The target is phosphoribosyl-ATP diphosphatase.

Target sequence: MKKSFLSTQAKEFRKKYNLKSDATRSTRAYQKDLIVEEFKEFLEAEGMLFRHGRNAKEECLKELADLVYVCYQYAENMGWFLDEALDRVHQSNMSKLGEDGKPIYREDGKVLKGPNYKPPTLEDLF

Starting binder sequence: GFLAYLIFSRDFIREAAEKGFAEAEEETASLFSNILIYLALSDVSKFSEEERGYLEELRGYYRQFLEFRGEPAKAPEMDRLLQ

Here is the predicted structure of the unmutated complex.
Amino acid sequence: MKKSFLSTQAKEFRKKYNLKSDATRSTRAYQKDLIVEEFKEFLEAEGMLFRHGRNAKEECLKELADLVYVCYQYAENMGWFLDEALDRVHQSNMSKLGEDGKPIYREDGKVLKGPNYKPPTLEDLF
Amino acid sequence: GFLAYLIFSRDFIREAAEKGFAEAEEETASLFSNILIYLALSDVSKFSEEERGYLEELRGYYRQFLEFRGEPAKAPEMDRLLQ
Repeated sequence: MKKSFLSTQAKEFRKKYNLKSDATRSTRAYQKDLIVEEFKEFLEAEGMLFRHGRNAKEECLKELADLVYVCYQYAENMGWFLDEALDRVHQSNMSKLGEDGKPIYREDGKVLKGPNYKPPTLEDLF
Repeated sequence: GFLAYLIFSRDFIREAAEKGFAEAEEETASLFSNILIYLALSDVSKFSEEERGYLEELRGYYRQFLEFRGEPAKAPEMDRLLQ
């Protein structure tokens, strides 16, 4: 099982703030609402980036980090191993490469699945 | 927050519209795309009168922008999201 500082910090946060990680309808809805809120804040900051200020980049990076942070809060509430899931998604994405180790493109630029493509399997992570 | 984003967007899009949109088409499209997504994820009854005022101005610019892009049939989308 892959484990990152993000998973560890999410556990620490939930312990310090006495948050129940019980995957109930109520706690799932709360964590989902936080993801939506942080995504909306990210949209605001991202939309300001074309002004090209240092402060705009800092605010957008902060909101992007907050968004990632609350995604891990959702996973901790569910007892899901998000770090391992992300590693398997990465390995799956890399398996799209052709036999020569290079990406295969459709005429419109979309990356196609090479002959050795393996979809991620996640059923042991919950 | 969202009020600051609306003020910025209205000011930018007003200037873009005065120049016929072409020089800022992609930026204008991006600002409207973010606004529409934000509205779709929001409880619109919680917007302040001030926020709603800017959204009304942006609704007018959205119609103009869609006419510029040859997509006038999309104009009701923002109306529905503001209901």

All structures and binding changes here are computed predictions, not measurements.

Can you tell me whether E27D improves or worsens predicted binding? Neither; it looks neutral. Binder position 27, in helix 2, rests against the target's F50 with either acidic side chain, so the extra length of glutamate seems unimportant. The starting design remains the current lead.

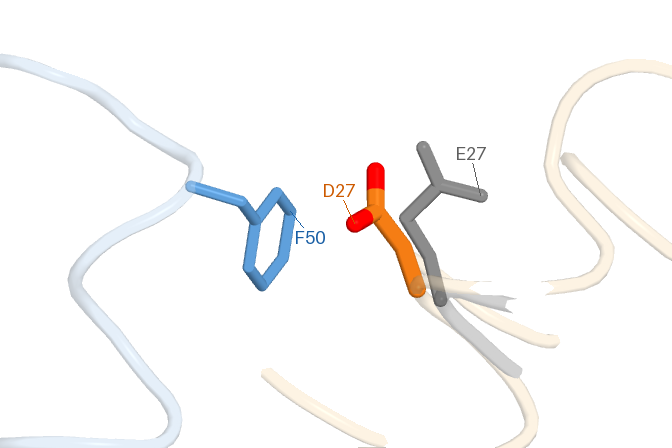
E27D beside target F50, with the old side chain in gray, the new one in orange and the target in blue. In every panel, a dashed line is a polar contact in that particular model; the text counts only contacts that most of the models share.

Does L31M+M78F leave predicted binding better or worse than the current lead's? Better, and both swaps carry forward. Binder M31, in helix 2, covers target F50 as leucine did, while position 78, in helix 4, has no steady target contact either way. Binder S30 gains contact with F50, but binder F2 loses its backbone hydrogen bond to target E44, and binder Y5 leaves target G47. This variant alone cannot say which swap helps.

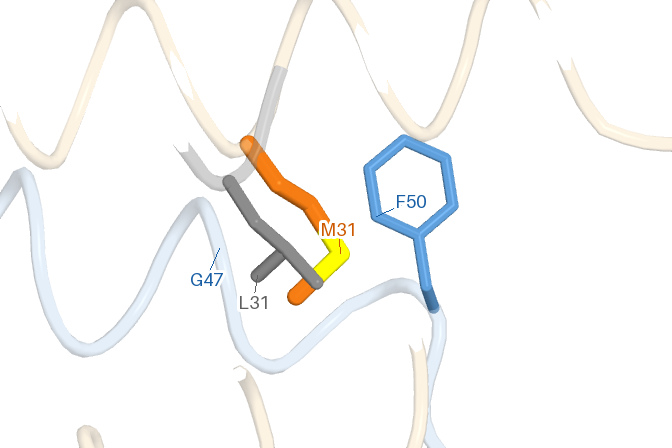
L31M with target G47 and F50.

Is M31L bad news for binding? Yes, predicted binding suffers. Leucine still meets target F50, and the binder's F2, Y5 and S30 return to their earlier contacts. Since F78 stays in place, methionine appears to be the better fit in this setting, perhaps because it is more flexible. The current lead keeps M31.

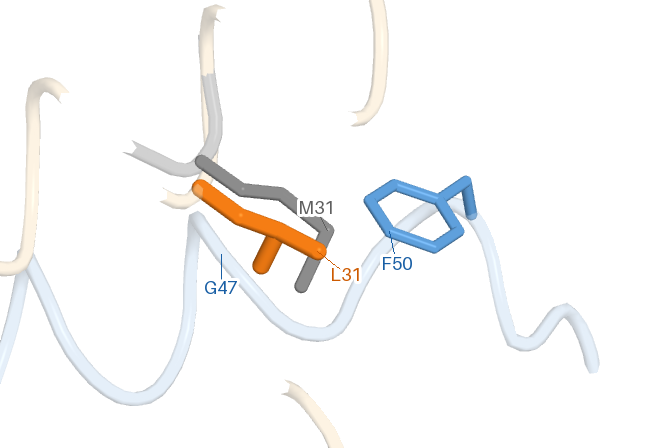
M31L with target G47 and F50.

What does S42W do to predicted affinity? It reduces it sharply. Binder S42, in the loop after helix 2, hydrogen-bonds to target K40. With tryptophan, the model cannot place the binder reliably. The large ring system probably does not fit where the small hydroxyl sat, and S42 stays.

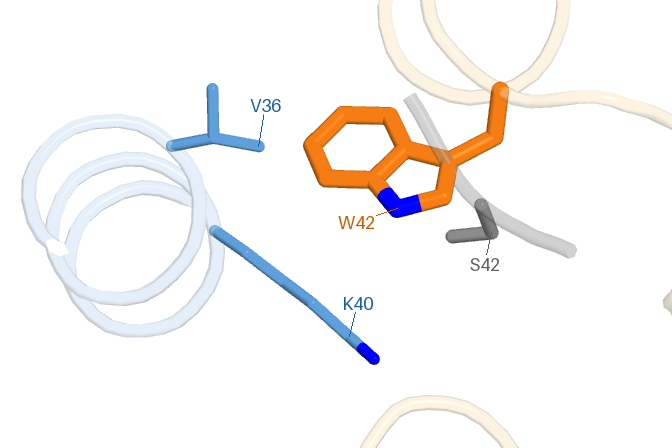
S42W with target V36 and K40.

Does N34R improve or worsen modelled binding? It worsens it greatly. Binder N34, in helix 2, hydrogen-bonds to target E46 and the backbone of target L43. Arginine might seem a natural partner for glutamate, but no reliable complex emerges. It is probably too long for a site that suits a compact amide, so N34 remains.

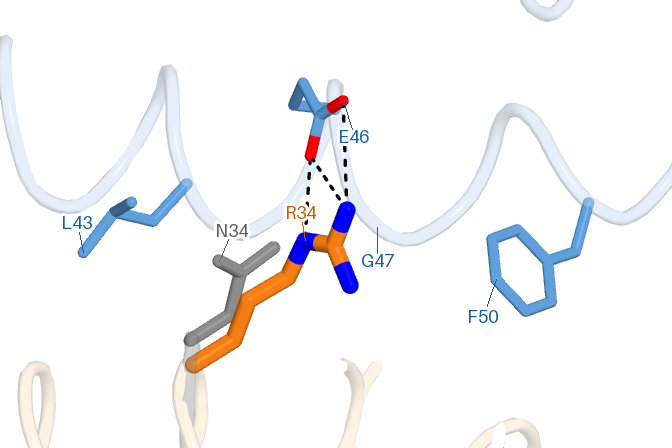
N34R with target L43, E46, G47 and F50.

Is the binder expected to bind better or worse with F8Q? Worse. Binder F8, in helix 1, lies against the target's M48, F50 and R51. Glutamine keeps M48 and hydrogen-bonds to R51, but loses F50. The new polar bond apparently cannot replace the ring's broad packing, and the swap is dropped.

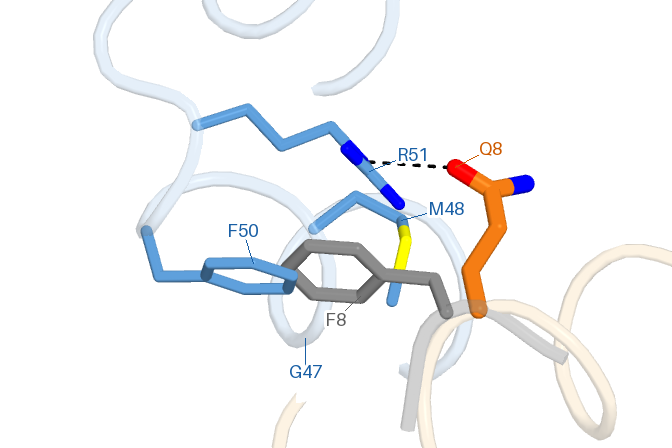
F8Q with target G47, M48, F50 and R51.

Is Y5F bad news for binding? No, good news: predicted binding rises, and this becomes the current lead. In helix 1, binder Y5 touched target E44, whereas F5 also reaches target G47. Binder F2 regains its backbone bond to E44, though binder S30 leaves target F50. Without its hydroxyl, the ring may settle closer over the flat spot that glycine leaves on the target helix.

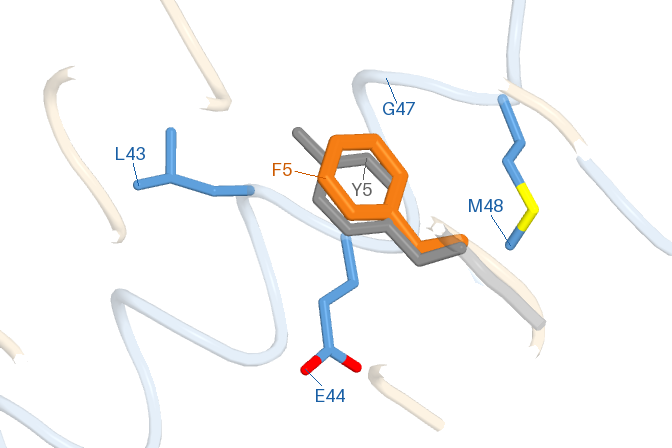
Y5F with target L43, E44, G47 and M48.

What does F8I+F12L+Y38N do to computed affinity? It lowers it greatly, and none of the swaps is kept. Binder I8 holds target M48 but loses F50 and R51. Binder L12, also in helix 1, touches R51, where F12 had no steady contact. In helix 2, binder N38 keeps tyrosine's contact with target K40 and its hydrogen bond to E44, but no longer packs against E44. Binder F2's backbone bond goes too. Lost aromatic surface is a plausible cause, though no single swap can be blamed.

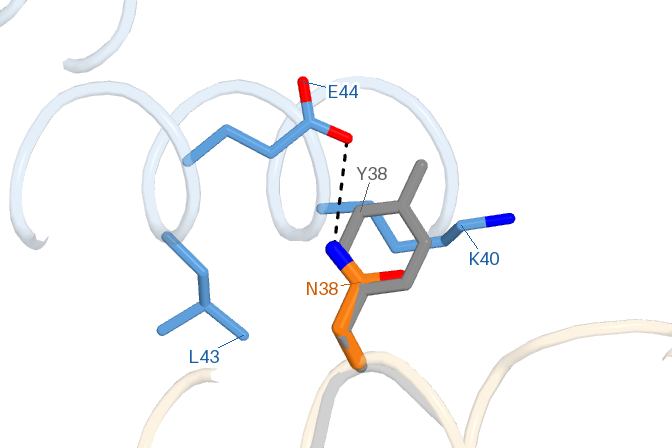
Y38N with target K40, L43 and E44.

Can you tell whether Y38W improves or worsens predicted binding? It worsens it. Like tyrosine, binder W38 lies against target K40 and E44 and hydrogen-bonds to E44, and binder S30 even regains target F50. These contacts do not explain the drop, though the larger ring may fit less comfortably. Y38 stays.

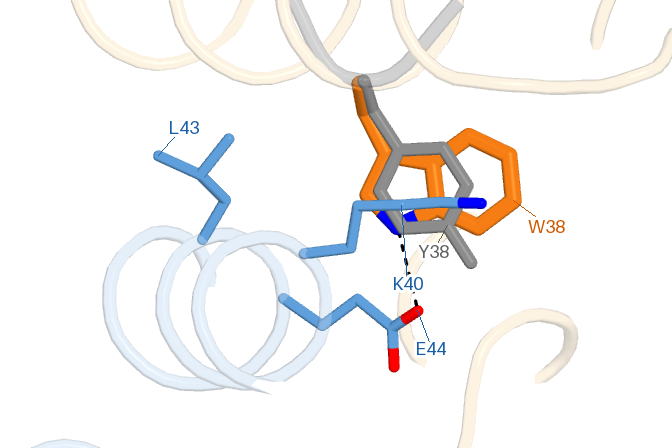
Y38W with target K40, L43 and E44.

Does F12W leave modelled binding better or worse? Neither; it looks about equal. Binder F12 has no steady target contact in the current lead, and tryptophan only grazes target F50. Extra bulk at this edge seems to add little, so F12 is retained.

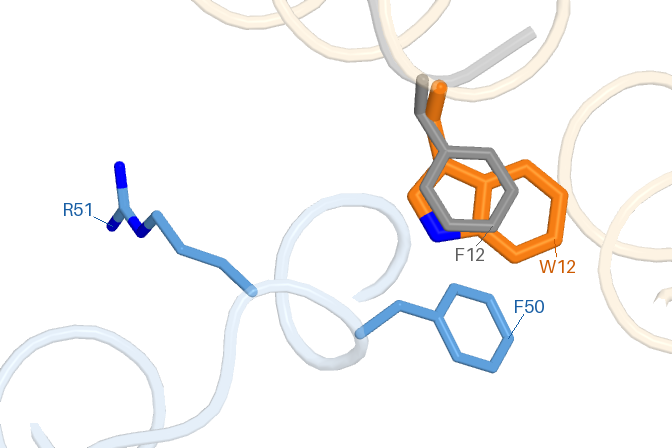
F12W with target F50 and R51.

Is F5P+I37M bad news for binding? Yes, predicted binding suffers badly, and both swaps are discarded. Binder F5 had covered target E44 and G47, and binder I37, in helix 2, had met target L43. Now the model finds no dependable binding arrangement. Proline removes the ring and tends to disrupt helices, making it the likelier culprit, but I37M may contribute.

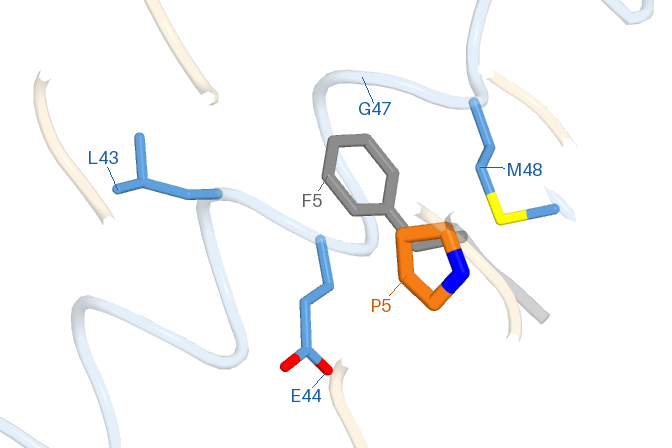
F5P with target L43, E44, G47 and M48.

What does I37L+Y38F+L41F do to expected affinity? It reduces it steeply. Along binder helix 2, L37 adds target F39 to its L43 contact. Binder F41 keeps target F39 and K40, and adds V36 and a backbone hydrogen bond to K40. However, binder F38 retains its packing but cannot hydrogen-bond to target E44, and binder N34 stops packing against L43. The missing hydroxyl or crowding could outweigh the new contacts, but the swaps cannot be judged separately. The current lead stands.

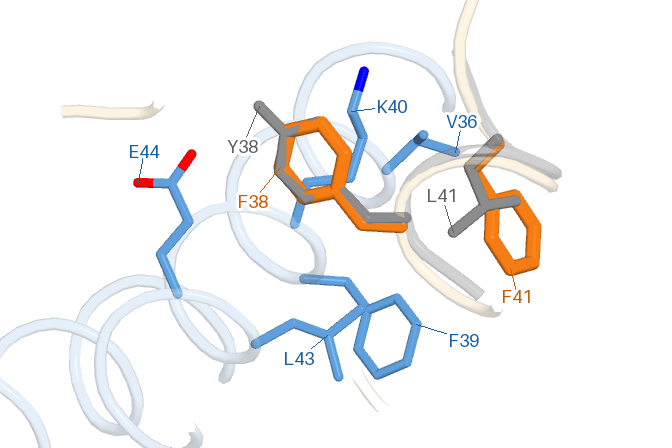
L41F and Y38F with target V36, F39, K40, L43 and E44.

Does M31L, now made with F5 in the binder, improve or worsen predicted binding? It improves it, and this variant becomes the current lead. Binder M31 touched only target F50, while L31 reaches G47 as well. The same swap hurt when the binder carried Y5, so the best shape at 31 seems to depend on position 5, which meets the same target glycine.

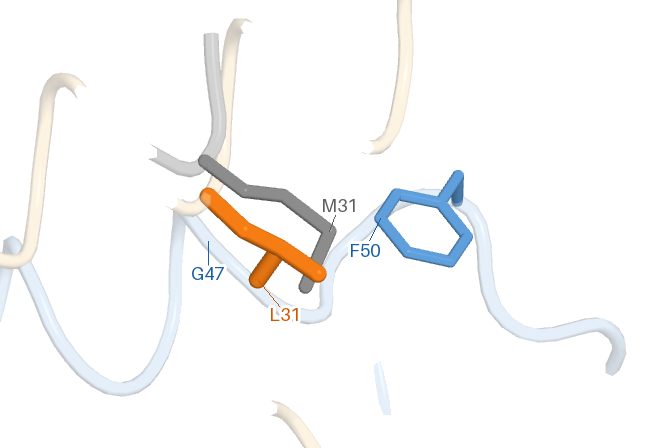
M31L with target G47 and F50.

Is predicted binding better or worse with I7R+A40S+R52K? Better, and all three carry forward. These binder positions, in helices 1, 2 and 3 respectively, have no steady target contact before or after. Elsewhere, binder S30 gains target F50 and binder I37 gains target F39. The benefit may be an indirect adjustment of the binder's helices, and it cannot be assigned to one swap.

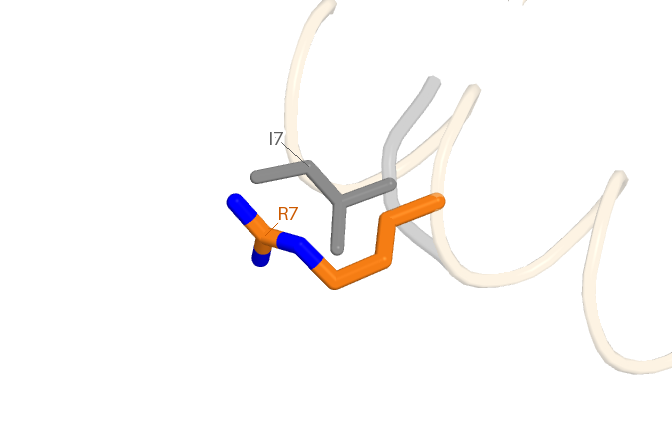
I7R, with no target residue close enough to be drawn.

Is S30Y bad news for binding? No, the prediction is neutral. Binder S30, in helix 2, touches target F50. Tyrosine keeps that contact and both packs against and hydrogen-bonds to target E46, but binder I37 loses target F39. Gain and loss may cancel, and the current lead keeps S30.

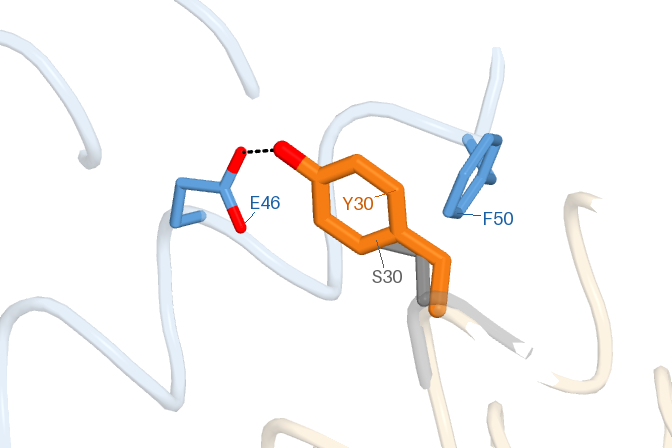
S30Y with target E46 and F50.

What does L41V do to predicted affinity? It reduces it. Binder L41 spans the target's V36, F39 and K40. The shorter valine misses F39, and binder S30 loses target F50. Leucine's reach seems necessary to cover this largely hydrophobic patch, so it stays.

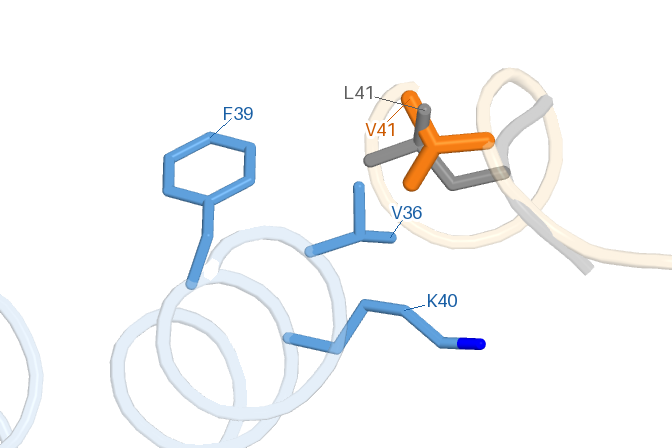
L41V with target V36, F39 and K40.

Can you tell me whether S42G improves or worsens modelled binding? It worsens it greatly. Binder G42 loses serine's hydrogen bond to target K40 and hardly reaches that residue, and it may also loosen the loop. Since tryptophan fared badly too, this position seems to need a side chain that is both small and polar. S42 is kept.

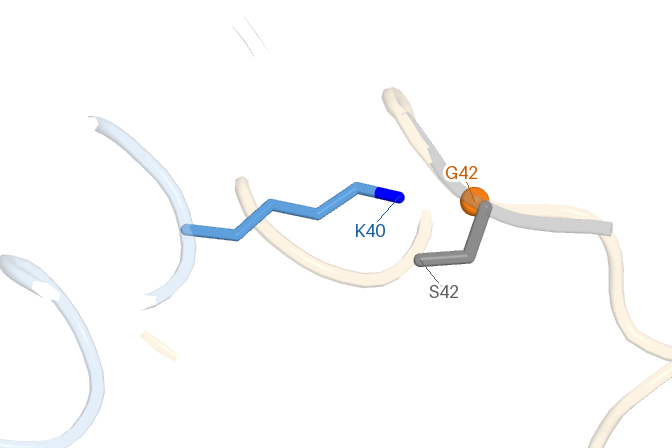
S42G with target K40.

The best design overall carries Y5F+I7R+A40S+R52K+M78F, with leucine back at 31. It is predicted to bind far better than the start, through a confidently modelled interface.

Final binder sequence: GFLAFLRFSRDFIREAAEKGFAEAEEETASLFSNILIYLSLSDVSKFSEEEKGYLEELRGYYRQFLEFRGEPAKAPEFDRLLQ

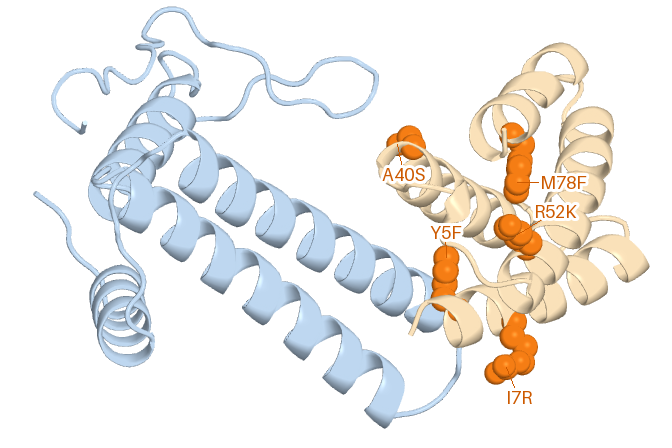
The final complex, with the target in pale blue, the binder in pale orange and the side chains that differ from the start as orange spheres.

The predictions favor a binder that covers the target from V36 to R51 with closely fitting hydrophobic side chains and well-placed hydrogen bonds. In binder helix 1, they favor phenylalanine at 5, over target E44, G47 and M48, and at 8, against M48, F50 and R51. In helix 2, leucine at 31 meets G47 and F50 when paired with F5, isoleucine at 37 meets F39 and L43, and leucine at 41 spans V36, F39 and K40. The favored polar anchors are binder N34 to target E46 and the L43 backbone, binder Y38 to target E44, and binder S42 to target K40.

Binder positions 12, 27 and 30 tolerate the swaps tried, without predicted gain. The predictions argue against bulkier residues at 34, 38 and 42, glycine at 42, a shorter side chain at 41, loss of the ring at 8 and, less certainly, proline at 5. Added contacts alone do not guarantee better predicted binding, and a swap can fare differently once a neighbor changes.